# Nanobody mutations against a LIM zinc-binding domain protein

The target is a LIM zinc-binding domain-containing protein from Bilateria: IPSVHPSSYPPGVMMVHCAGCERPILDRFLLNVLDRAWHIKCVQCCECKCNLTEKCFSREGKLYCKNDFFR

The starting nanobody, numbered sequentially rather than by an antibody scheme: QVQLQESGGGLVQAGGSLRLSCTASGRTSSLEVSGWFRQAPGKDREFVAAITSSGRTIDNAGSVKGRFTISRDNAKNTVYLQMNSLKPEDTAVYYCAAGNGTTLNDPEYYLYWGQGTQVTVSS

Predicted starting complex, target first:
């Protein structure tokens, strides 16, 4: 479920970086996966690039669909 | 390649407390979630609590209502479940689980399971 994210940062506040692409998240909405923030578009299986729901697998900072995680 | 061993179960009177431990061995460095589930006779396995590698915790507020606290000691590869204000309804086999799934309350998203430890709460 997407969360509302500030469109700008107050002075002195660290920018939130996407756990997937490692770039700042400036979008209005983001996803939290295992306590890390992601661009919505970046929540994809790292192998097959399919879009992932909140129900997926994580290993070493990457997200996987069930099929690719267990391959 | 990961083995989980629960301990600390036993018989306790209603209103009492117990602390369960789950010690992990093997290749534990890649695990991102630890959790506790329980199963009473004749019932499905029920989520109790989970903790992420970052330290965030959740519990089953509908059944435990904050009476149970999950915590972790990384130096000992051990996850704890502090159970307070125990009720006869808490009687179950408690299982430790660990994995990499993002759905913390779903047993299908846990890779490794302990053998279970019995907790019996007398009225």

Every structure and binding outcome here comes from computation, not experiment.

## Around the target's Phe69 and Asp35

What does N100A do to the starting design, the first baseline? In CDR3, Asn100 hydrogen-bonds to the backbone of target Ser58 and rests against Phe69.

Result: The mutant is predicted to bind more weakly, and its placement is uncertain. Alanine lacks the side-chain amide, whose hydrogen bond may matter in this setting.

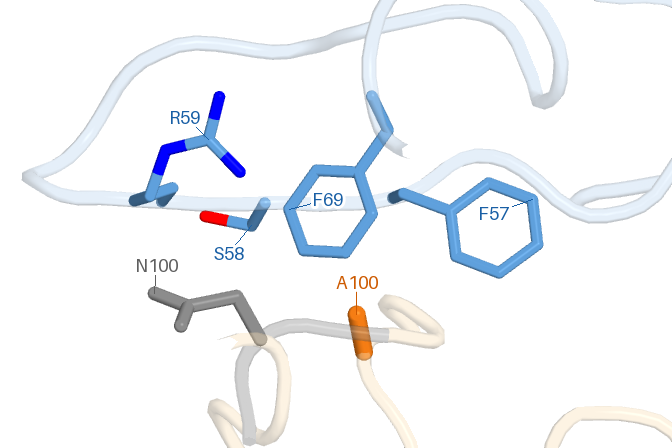
N100A beside target Ser58 and Phe69, with the old side chain gray, the new one orange and target residues blue. Only one of the repeated predictions is pictured each time, with dashes for its possible hydrogen bonds; the discussion ignores those that don't recur across predictions.

How does L111F fare, given that CDR3's Leu111 packs against target Phe69 and Phe70?

Result: It is predicted to diminish binding, and no reliable pose emerges. A rigid ring may fit this hydrophobic patch less well than branched leucine.

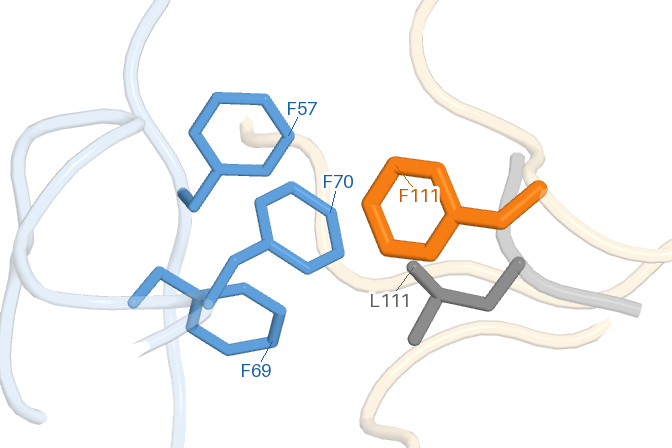
L111F near target Phe57, Phe69 and Phe70.

What follows from S54N/R56L/L111G? In CDR2, Ser54 hydrogen-bonds to target Asp35 and Arg56 forms a salt bridge with it, while Leu111 meets the target's phenylalanines.

Result: By the model, this mutant is less likely to bind, and its contacts are unclear. Losing either the positive charge or the leucine side chain could hurt, but the effects cannot be separated.

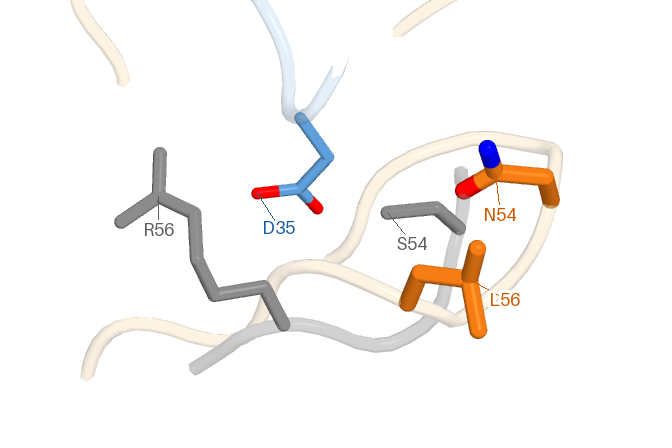
R56L and S54N near target Asp35.

## Along the target's Lys55 to Ser58

What happens with G101F, where CDR3's Gly101 only grazes target Leu34, Cys56 and Phe57?

Result: A weaker binder is expected, with no dependable pose. Glycine may let the loop lie close to the target, where a ring would crowd it.

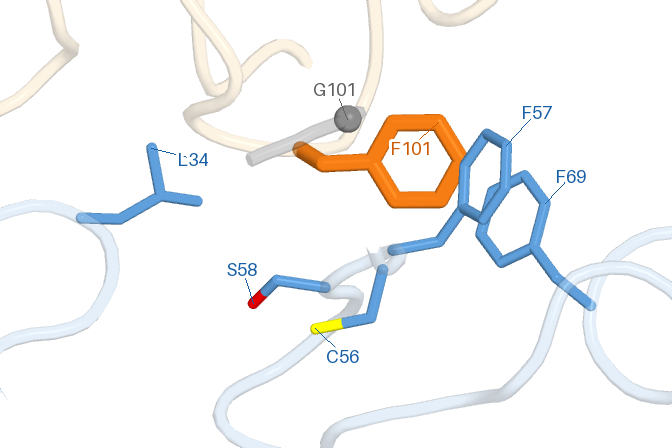
G101F overlaid on the baseline pose, near target Leu34, Cys56 and Phe57.

How does T103K compare, when CDR3's Thr103 leans on target Lys55?

Result: The mutation is predicted to weaken binding and leaves the docking uncertain. Repulsion between the lysines is a plausible cause.

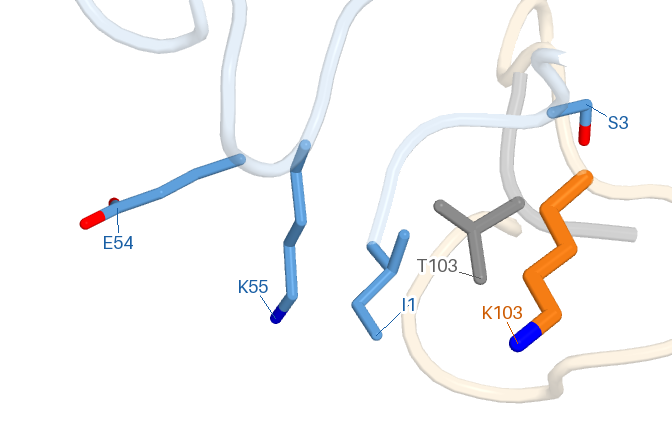
T103K near target Glu54 and Lys55.

What about E32Q/V33P/T103D? In CDR1, Glu32 touches target Leu34 and hydrogen-bonds to Ser58, and the nanobody's Val33 brushes Leu34. Thr103 contacts target Lys55.

Result: This mutant is predicted to bind more weakly and cannot be placed reliably. Aspartate should suit a neighboring lysine, but proline may distort CDR1, or Glu32's charge may be missed.

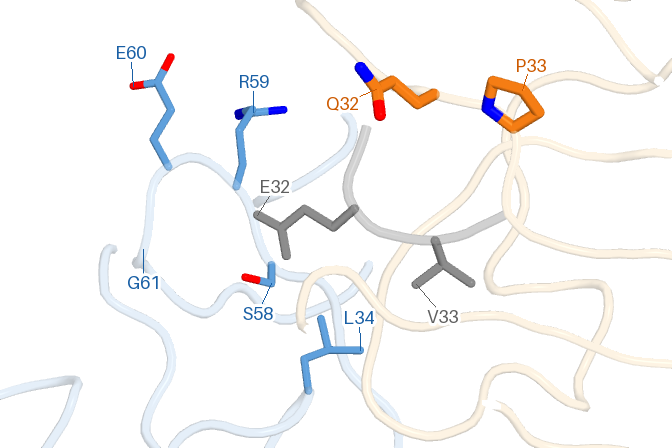
E32Q and V33P overlaid on the baseline pose, near target Leu34 and Ser58.

What is the effect of Y109T, where CDR3's Tyr109 lies against target Lys55 and Phe57?

Result: It is predicted to boost binding greatly and becomes the baseline. Thr109 scarcely reaches Phe57, but the nanobody's Asp106 and Glu108 now form salt bridges with target Lys55, while Thr102 loses a hydrogen bond to the backbone of target Glu54. Removing the ring probably gives the acidic side chains access to the lysine.

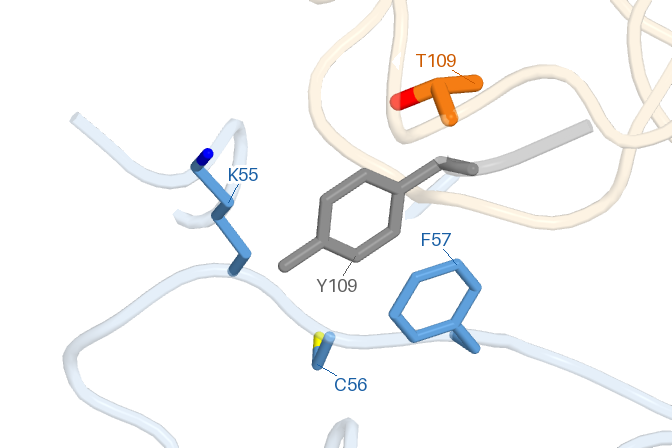
Y109T beside target Lys55, Cys56 and Phe57.

## The CDR3 side chains

How does L111Y perform on this baseline, in which Leu111 still contacts target Phe69 and Phe70?

Result: The mutant is expected to be a weaker binder. Tyr111 keeps Phe70 but loses Phe69, suggesting again that an aromatic ring fits less well than leucine.

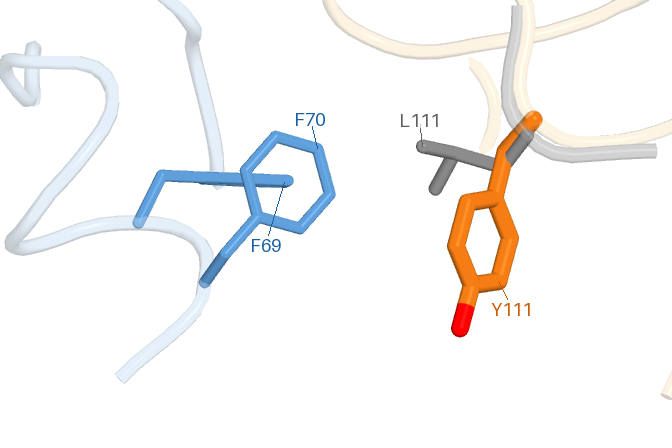
L111Y beside target Phe69 and Phe70.

What does E108I do, given that Glu108 forms salt bridges with target Lys55 and Lys66?

Result: Binding is predicted to weaken sharply, and no trustworthy pose remains. Isoleucine cannot pair with either positive charge, which likely explains the drop.

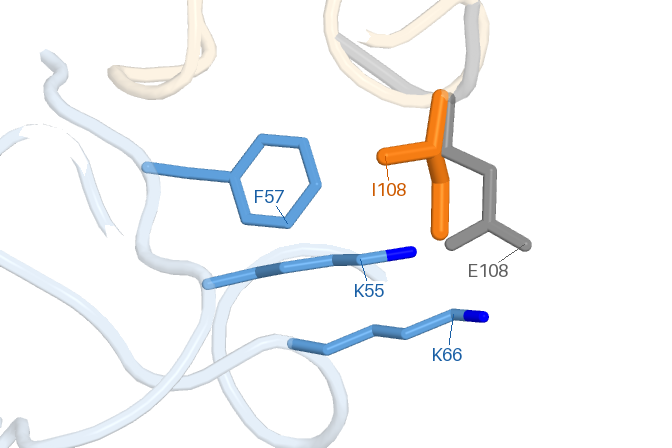
E108I overlaid on the baseline pose, near target Lys55, Phe57 and Lys66.

Where does T102S lead? Thr102 touches target Val33, Leu34, Cys56 and Phe57, and hydrogen-bonds to Ser3 and the backbone of Cys56.

Result: The mutant is predicted to bind more tightly and takes over as the baseline. Ser102 keeps only the packing and hydrogen bonds with Cys56, and the nanobody's Asp106 retains its salt bridge to target Lys55 but no longer packs against it. Fewer contacts do not explain a gain, though dropping the methyl group may ease a tight fit.

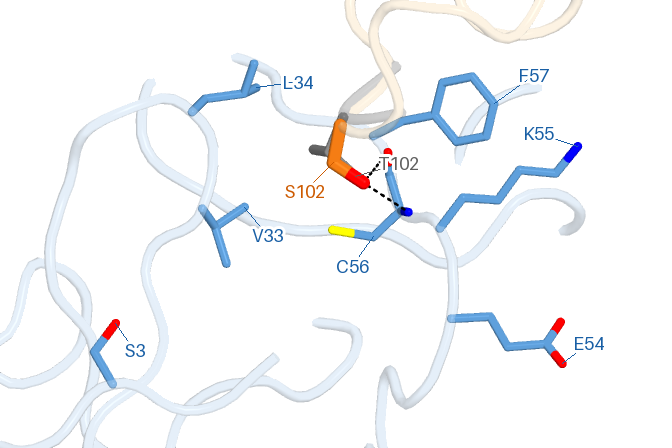
T102S near target Val33, Leu34, Cys56 and Phe57.

## Around the target's Leu34, Asp35 and Ser58

How does T52H fare, when CDR2's Thr52 sits against target Asp35 and hydrogen-bonds to it?

Result: The model makes this mutant far less likely to bind and cannot settle its position. Histidine can hydrogen-bond too, but its ring is probably too bulky to stand in for the small hydroxyl.

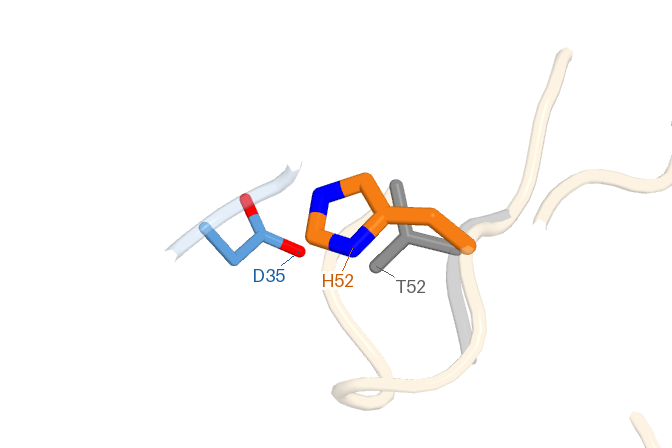
T52H overlaid on the baseline pose, near target Asp35.

What comes of E32F, with Glu32 lying against target Leu34 and Ser58?

Result: It is predicted to diminish binding severely, with no credible pose. Phenylalanine might suit the leucine, but it adds bulk and offers the serine no polar partner.

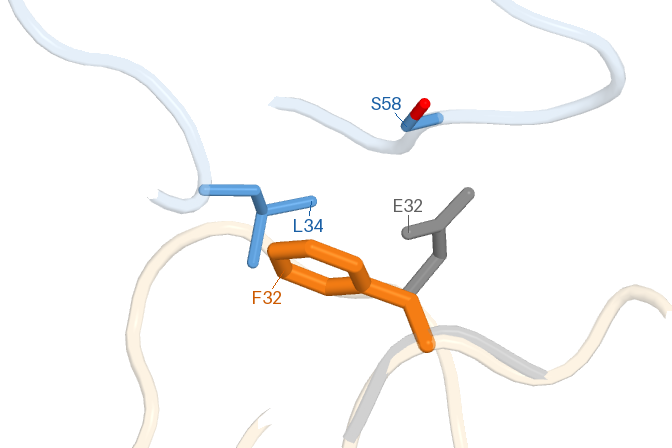
E32F overlaid on the baseline pose, near target Leu34 and Ser58.

What does S54T/I58T/N100A do? Ser54 touches and hydrogen-bonds to target Asp35, and CDR2's Ile58 has no lasting target contact. Asn100 still meets target Ser58 and Phe69.

Result: The combination is predicted to strengthen binding and is the new baseline. Thr54 keeps the hydrogen bond, and Thr58 makes no steady contact. Ala100 gives up the side-chain bond but retains backbone pairing with Ser58 and packing against Phe69. No single mutation can be credited. Since N100A alone was unfavorable in the starting design, its effect may depend on the surrounding sequence, or its companions may outweigh it.

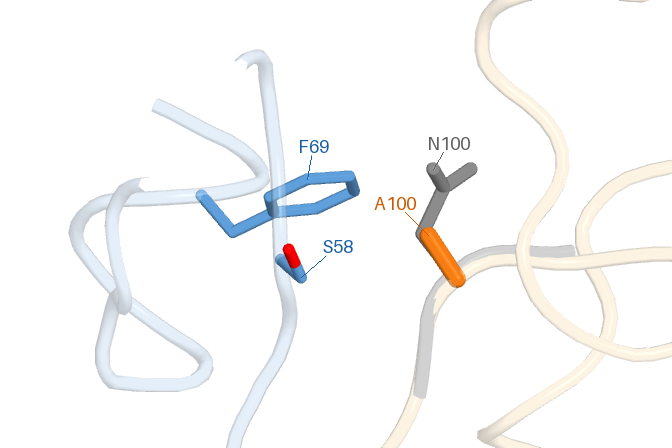
N100A beside target Ser58 and Phe69.

## The loops facing the target's Lys55 and Asp35

How does D106Y compare, given the salt bridge between Asp106 and target Lys55?

Result: The mutant is predicted to bind more weakly. Tyr106 packs against the lysine, which apparently does not make up for the lost charge pairing.

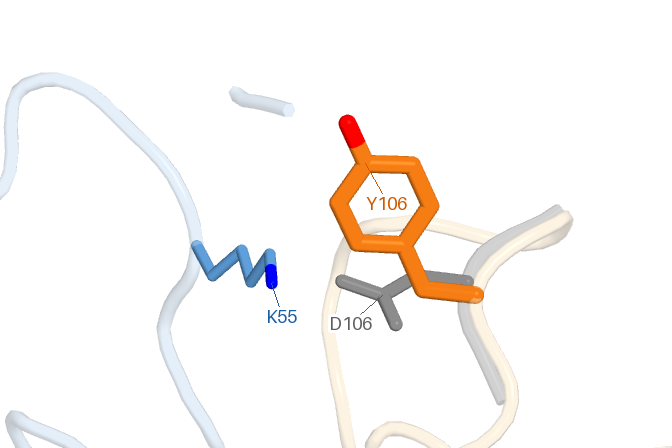
D106Y beside target Lys55.

What happens with R56Y/T109F/L111W? Arg56 now rests on target Asp35 and hydrogen-bonds to its backbone, Thr109 skims target Phe57, and Leu111 contacts target Phe69 and Phe70.

Result: A much weaker binder is expected, and its pose is unresolved. Rings at 109 and 111 were disfavored earlier, so crowding is plausible, though R56Y may also contribute.

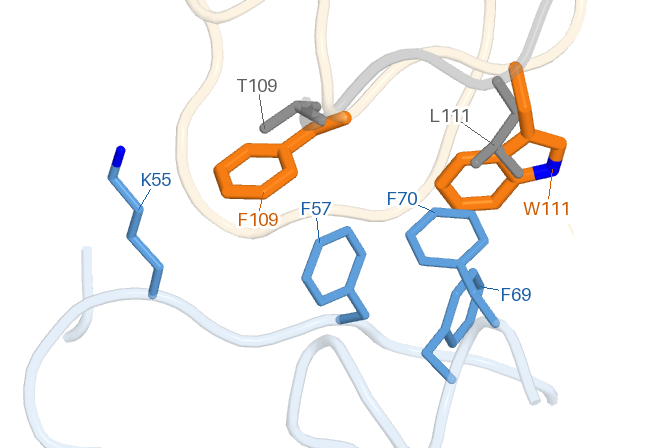
L111W and T109F near target Lys55, Phe57, Phe69 and Phe70.

What about G101D/T103A/D106G? Gly101 lightly touches target Leu34, Cys56 and Phe57. Thr103 grazes target Lys55, with which Asp106 forms a salt bridge.

Result: Together these are predicted to weaken binding greatly, leaving no convincing pose. The salt bridge is removed and aspartate may crowd the glycine's site, but no mutation is isolated here.

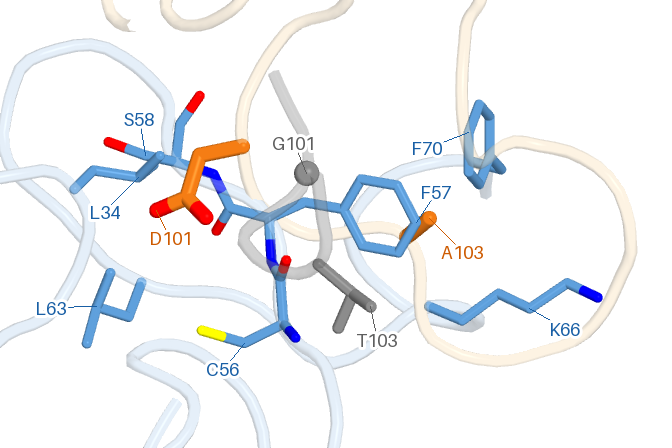
G101D and T103A overlaid on the baseline pose, near target Leu34, Cys56 and Phe57.

What does T54I do, where Thr54 hydrogen-bonds to target Asp35?

Result: Predicted binding is about the same, so the baseline stays. Ile54 packs against target Asp35 and Arg36. The nanobody's Thr52 gains contact with target Leu34, and the backbones of its Arg56 and Thr57 hydrogen-bond to Asp35. These gains may offset the lost hydroxyl.

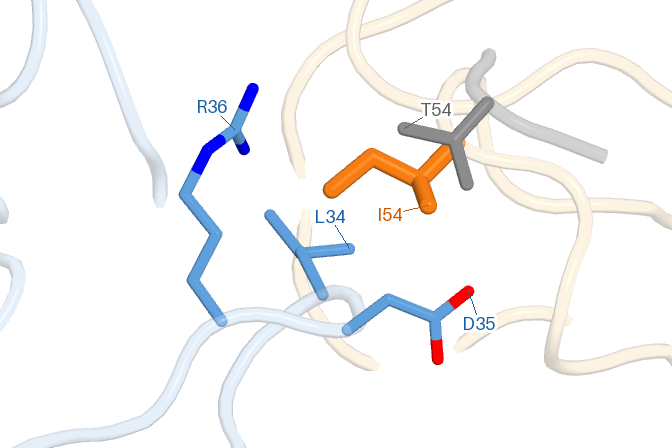
T54I near target Leu34, Asp35 and Arg36.

## What this target wants

The best design carries S54T/I58T/N100A/T102S/Y109T. It has a confidently modelled interface and is predicted to bind far more tightly than the starting nanobody.

Its sequence is: QVQLQESGGGLVQAGGSLRLSCTASGRTSSLEVSGWFRQAPGKDREFVAAITSTGRTTDNAGSVKGRFTISRDNAKNTVYLQMNSLKPEDTAVYYCAAGAGSTLNDPETYLYWGQGTQVTVSS

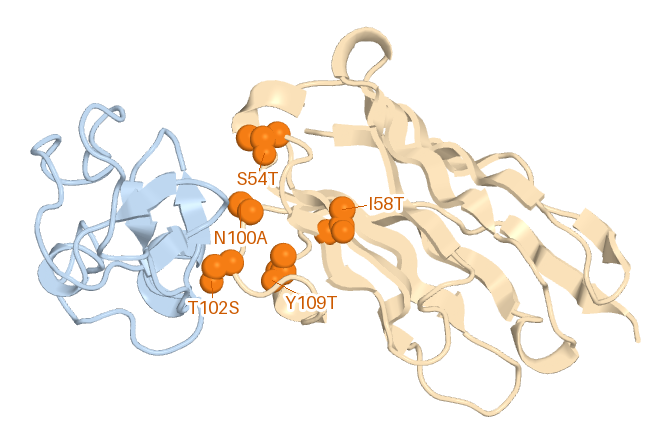
The final complex, with the target pale blue, the nanobody pale orange and side chains that differ from the start as orange spheres.

The predictions favor acidic residues in CDR3: Asp106 for target Lys55, and Glu108 for Lys55 and Lys66. They prefer threonine to tyrosine at 109, apparently because it leaves room for those salt bridges. Leucine is the preferred residue tested at 111, against the target's helical Phe69 and Phe70.

Small residues suit positions 100 to 102, where Ala100 and Ser102 pair their backbones with target Ser58 and Cys56 on either side of Gly101. Alanine at 100, however, is favored only as part of a combination.

Around target Asp35, the predictions favor a small hydroxyl side chain at 52, supported by hydrogen bonds from Thr54, Arg56 and Thr57, although position 54 also tolerates isoleucine. In CDR1, they favor keeping polar Glu32 against target Leu34 and Ser58.

The model argues against rings at nanobody positions 32, 52, 101, 109 and 111, against lysine at 103, and against removing the negative charge at 106 or 108.